The target is a histidine phosphatase family protein from a Leptospiraceae bacterium.

Target sequence: MYKHIYLVRHGETEFNLEGKIQGGGLDSPLTEKGKEQAKKLADHLKDSGFSVNRIYASPLGRAMETARILNEALNLEINEEPLLKEINCGNFEGKLISSIDSEKLRKLRVDPEEKYPGGENVIDVKHRAEQFLNKIRSDKKDSVLIVSHGNFNRAFACAATGMNSFMAMKIYQDNTGFNYLFKSGEYYRIGMWNSTAHLGFLPKQVSVT

Starting minibinder sequence: SEFTDDDKAGYSEEQFRLLYDAAKEVVEEYYEGGLSPEKSKNQAKLMVKIAAEEGLTTPEEVKALTLEALNFFQ

The two are predicted to dock like this:
Amino acid sequence: MYKHIYLVRHGETEFNLEGKIQGGGLDSPLTEKGKEQAKKLADHLKDSGFSVNRIYASPLGRAMETARILNEALNLEINEEPLLKEINCGNFEGKLISSIDSEKLRKLRVDPEEKYPGGENVIDVKHRAEQFLNKIRSDKKDSVLIVSHGNFNRAFACAATGMNSFMAMKIYQDNTGFNYLFKSGEYYRIGMWNSTAHLGFLPKQVSVT
Amino acid sequence: SEFTDDDKAGYSEEQFRLLYDAAKEVVEEYYEGGLSPEKSKNQAKLMVKIAAEEGLTTPEEVKALTLEALNFFQ
């Protein structure tokens, strides 16, 4: 049972920059900025003496490339894990966000039960996260780095902590945003969520005053 | 013309402009200028439609919606 879980979203991709939906069924390469984001995180972790016992990554190329960059200082085997894939966006994969029906996007954004047509909902992703946690329960290691995706990471937070699934709809996950969870009793506690300190600024936020 | 009645999502011309400009500001900041002007305009129009469906009426509400939606879908 891992005592320390470090969870990271992949760097910026071409589809992120193009305003397109990717999901678990499509992939695009990291942008040069995406690679730089990952290198800055790697340098930040190295400078702080960061170490882990194991790396798991989504098999999608954007997550694997991010994991490889982070692994330059860790020099571990990267364990590919299909359970870590992004939410399956089904029929919407590859479409411009602006081309999709606004009411459907509104529902997808606020309701963890709302499904992408031909795909998954956030509840389905949370179940995959629970399956992954159960699968690695027998590991006799202390700390793990997980490289995955925006929706997976938000659903994973709920799976690991026991938070209600609606909480996944209310938390942010930026590219290379760094998360830390630690085991305390039966559940993990969130020690850090969506840190972008390695990028030298706070995440882009709208001031609400 | 630049915007159709459908684009305006039932807002008055003046209110649509206010909310569209708010959404577009957040879109442009989010992508740091990397999204084409056409794509930025289309995303801002989408956000105004979602804002109408949620009954939002202020620039501040639309900015918050826009940032949240982009973080969720991007």

All structures and effects described here are predictions from modelling, and none has been checked by experiment.

The first variant combines K39V, E53A, F72A and Q74R, and is expected to be a weaker binder than the starting design. Binder F72 lies against target L108, R109, R154 and M169, a patch that alanine hardly reaches. A53 gives up the contacts with target S102 and E103, and R74 trades hydrogen bonds to target N16 for one to N175. V39 still meets target L96. Removing the aromatic ring is a plausible cost, though its share cannot be separated. The starting design remains the incumbent, the best so far.

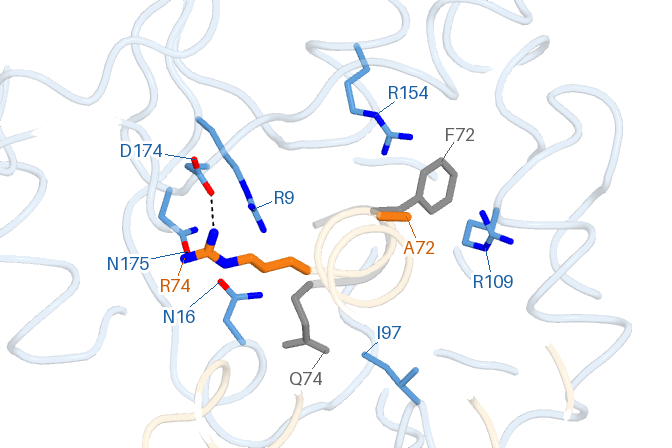
Q74R and F72A near target R9, N16, R109, R154 and N175, with old side chains gray, new ones orange and target residues blue. The close-ups each come from a single predicted structure, whose polar contacts are dashed; only those that persist from model to model count as bonds in the text.

With E32K and K63Q, computed binding goes down. The binder's loop residue E32 forms a salt bridge with target K33, whereas lysine there finds no lasting partner. Position 63, in helix 3, loses only a marginal contact with target V206, so the charge reversal is the likelier cause.

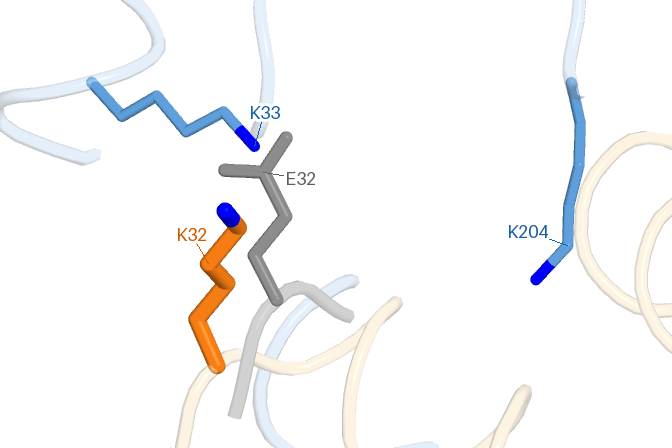
E32K with target K33 and K204.

Q43E, E53L, A69M and Q74N together bring a predicted gain. In binder helix 2, L53 replaces an acid that sat close to target E103, and rests on S102, E103 and R106. In helix 3, M69 reaches target L105 and R109, where alanine made little contact. N74 adds a hydrogen bond to target N16, while E43 stays peripheral. Relieved repulsion and fuller packing may both help. This variant becomes the incumbent.

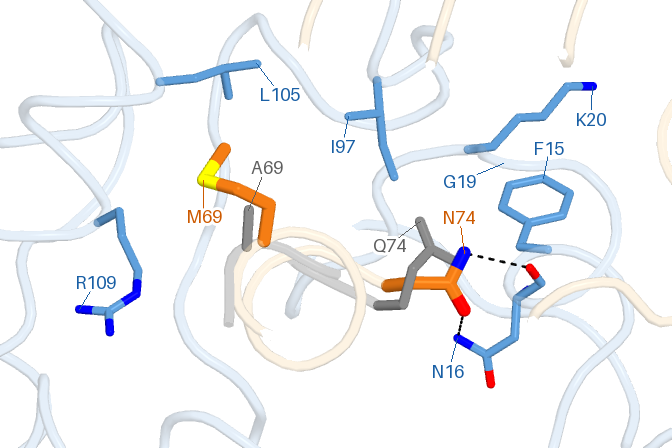
Q74N and A69M among target N16, G19, I97, L105 and R109.

Predicted binding is much weaker with E43Q, E60D, F72G and F73L. Positions 43 and 60 only graze the target before and after, but the phenylalanines of helix 3 are well engaged. G72 makes a backbone hydrogen bond to target N151 in place of all the ring's packing. L73 keeps target I97 and L105 but loses L108 and R109. This surface appears to need large side chains, and glycine may also loosen the helix.

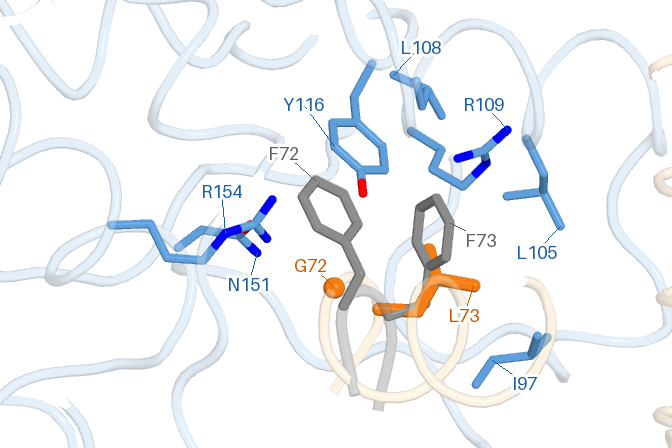
F73L and F72G with target I97, L105, L108, R109, N151 and R154.

The pair N42H and N71R gives a predicted loss. Binder N71 hydrogen bonds to target R154, D174 and the backbone of Q173. Arginine replaces this network with a salt bridge to D174, and binder L67 loses contact with target Y172 and K204. A long, positive side chain may fit poorly near target R154, although H42, which just brushes target S98, could also contribute.

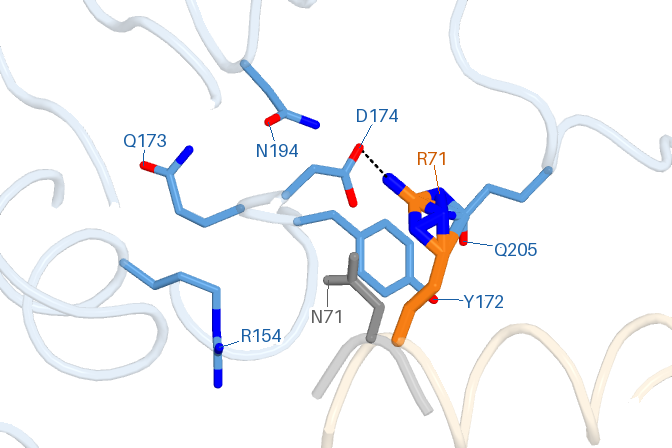
N71R beside target R154, Y172, Q173 and D174.

For N42Y with F72L, computed binding goes down sharply. No reliable bound arrangement emerges, so the new contacts cannot be read. In the incumbent, N42 is at the margin and F72 is closely packed. Leucine may be an inadequate substitute for the ring, or tyrosine may be disruptive at 42.

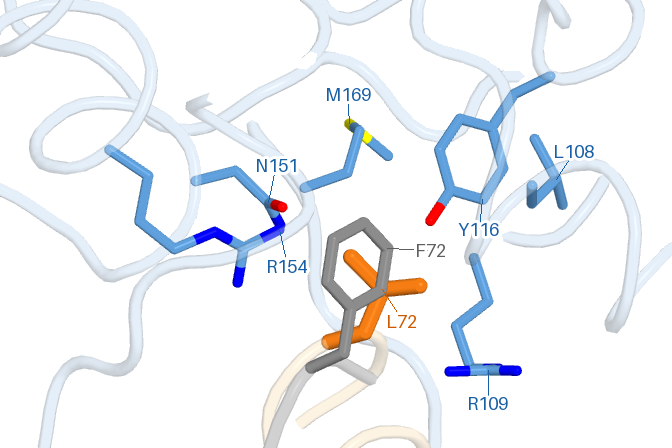
F72L with target L108, R109, R154 and M169.

A variant carrying N42G and E68R is expected to be a much weaker binder. Binder E68 forms a salt bridge with target R109. Arginine still lies against target Y172, but puts a positive charge beside R109. Repulsion is a reasonable inference, and glycine at 42 may add to the cost by destabilizing helix 2.

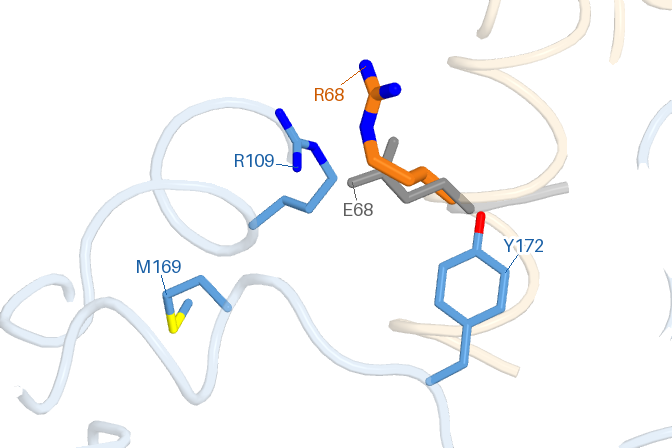
E68R next to target R109, M169 and Y172.

E60Q and N71M leave predicted binding about the same, and the incumbent stays. Position 60 remains at the fringe of the target's C-terminal tail. M71 keeps the packing on target Y172 but makes none of asparagine's hydrogen bonds. Those bonds therefore seem dispensable, and their removal alone is unlikely to explain the earlier result with R71.

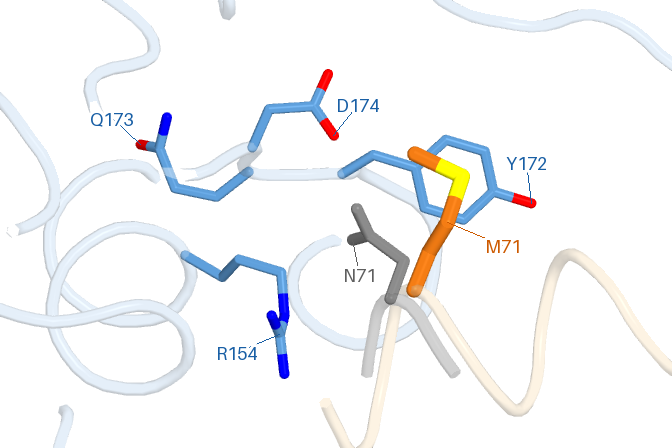
N71M with target R154, Y172, Q173 and D174.

A large predicted loss follows E43R and M69D. Aspartate exchanges methionine's packing on target L105 and R109 for a salt bridge to R109 and contacts with Y172, while R43 reaches target N16 and L17. The whole binder shifts, separating its E32 from target K33 and its L35 from target E18. The new polar contacts apparently do not make up for what is displaced.

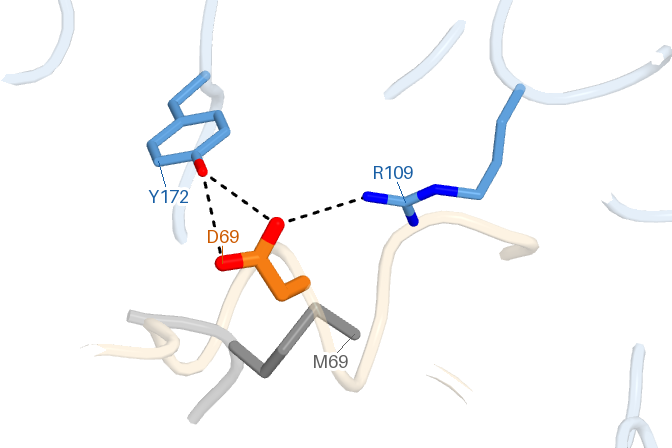
M69D with target R109 and Y172, the old binder laid onto the new pose.

With K39I and A64Q, computed binding goes up, and both mutations enter the incumbent. I39 in helix 2 rests on target L96, as lysine did, and Q64 in helix 3 is as lightly engaged with target Y172 and V206 as alanine was. Binder E43 now settles against target S98. The contacts explain little here, though a hydrophobic side chain is a natural partner for leucine.

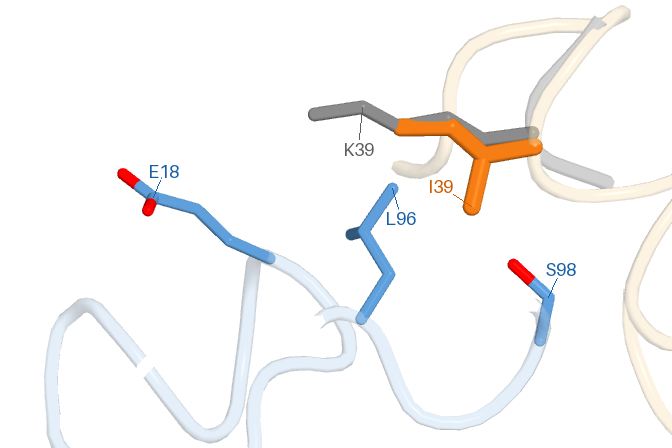
K39I near target E18, L96 and S98.

L65I with E68Y produces no appreciable change in predicted binding, and neither is carried forward. Position 65 still only skims target R109. Y68 gives up the salt bridge to R109, but lies against both R109 and Y172 and hydrogen bonds to the backbone of target M169. These contacts may compensate, suggesting that position 68 need not be acidic.

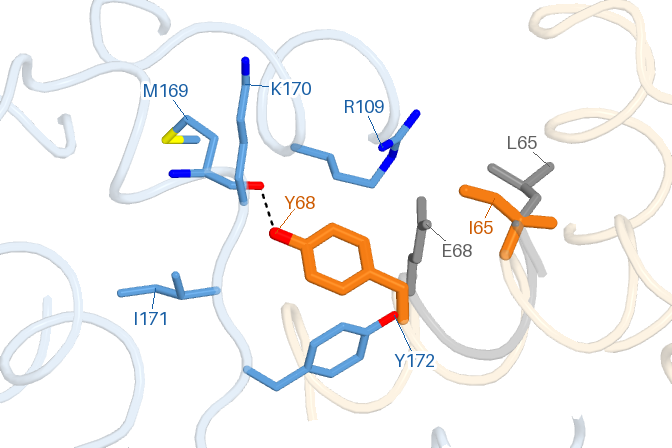
E68Y and L65I with target R109, M169 and Y172.

Combining V26I, Y31L, E54W and E68V makes predicted binding far weaker, and leaves no trustworthy placement of the binder. In the incumbent's helix 1, V26 meets target V206, and Y31 meets target L17 and G19. Binder E54 pairs with target R106 and R109, and E68 with R109. Removing both acids from this basic patch could be costly, but so could the changes in shape.

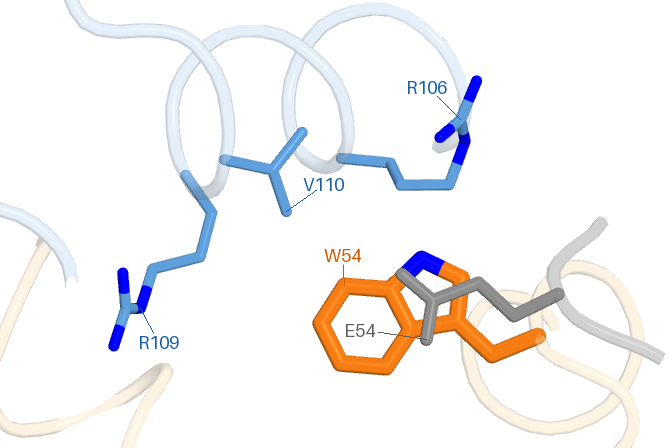
E54W with target R106, R109 and V110.

The variant with E60R and E68D is expected to be a stronger binder, and takes over as the incumbent. The shorter D68 drops the salt bridge to target R109 and hydrogen bonds to Y172 through both side chain and backbone, while still packing on it. R60 has less contact with target V208 than glutamate had. A closer polar fit to Y172 may be the benefit, though the change of charge at 60 could also matter.

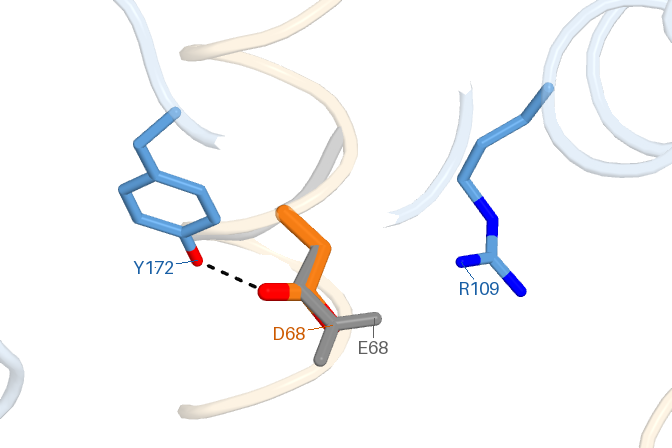
E68D with target R109 and Y172.

Predicted binding is weaker after E43H and I50Y. Binder I50 sits against target S102, L105 and R106. Tyrosine keeps R106 and reaches R109 with a hydrogen bond, but leaves S102 and L105. H43 adds a hydrogen bond to target S98. The compact isoleucine may fit this target helix well enough to outweigh the added bonds.

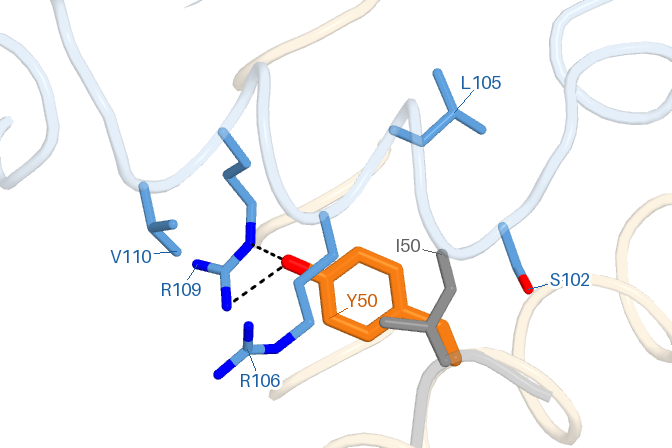
I50Y with target S102, L105, R106 and R109.

Computed binding also goes down with E43Y and L53R. Arginine forms a salt bridge with target E103 but abandons leucine's packing on S102, E103 and R106. Y43 extends to target I97, which binder L46 no longer contacts. An exposed ion pair may be worth less than the packing it replaces, though either mutation could be responsible.

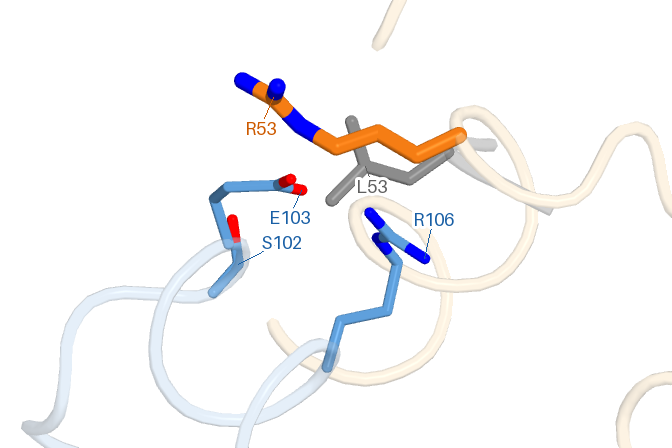
L53R with target S102, E103 and R106.

The best design overall is the incumbent formed by adding E60R and E68D, and it is expected to be a much stronger binder than the start. It carries K39I, Q43E, E53L, E60R, A64Q, E68D, A69M and Q74N.

Final sequence: SEFTDDDKAGYSEEQFRLLYDAAKEVVEEYYEGGLSPEISKNEAKLMVKIAALEGLTTPREVKQLTLDMLNFFN

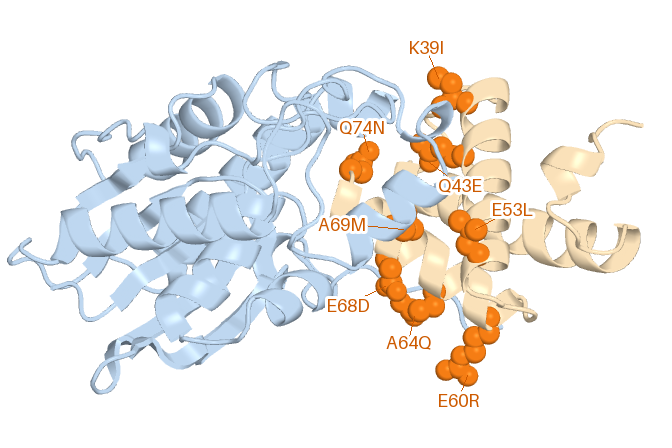
The whole final complex, with the target pale blue, the binder pale orange and side chains that differ from the start as orange spheres.

Against this target, the predictions favor broad hydrophobic packing, with the caution that every mutation was tried in combination. On binder helix 3, they favor phenylalanines at 72 and 73 and methionine at 69, together covering target I97, L105, L108, R109, R154 and M169. On helix 2, they favor aliphatic residues: I39 against target L96, and L46, I50 and L53 along the stretch from I97 to R106.

Around this core, the favored design places acids at binder 32 and 54, facing target K33 and R106, aspartate at 68 against target Y172, and asparagine at 74 against target N16. Position 71 appears to accept asparagine or methionine. The predictions argue against shrinking the phenylalanines, putting tyrosine at 50 or aspartate at 69, and placing positive charges at 32, 53, 68 or 71. A new salt bridge or hydrogen bond is a poor guide to predicted binding when it comes at the expense of packing.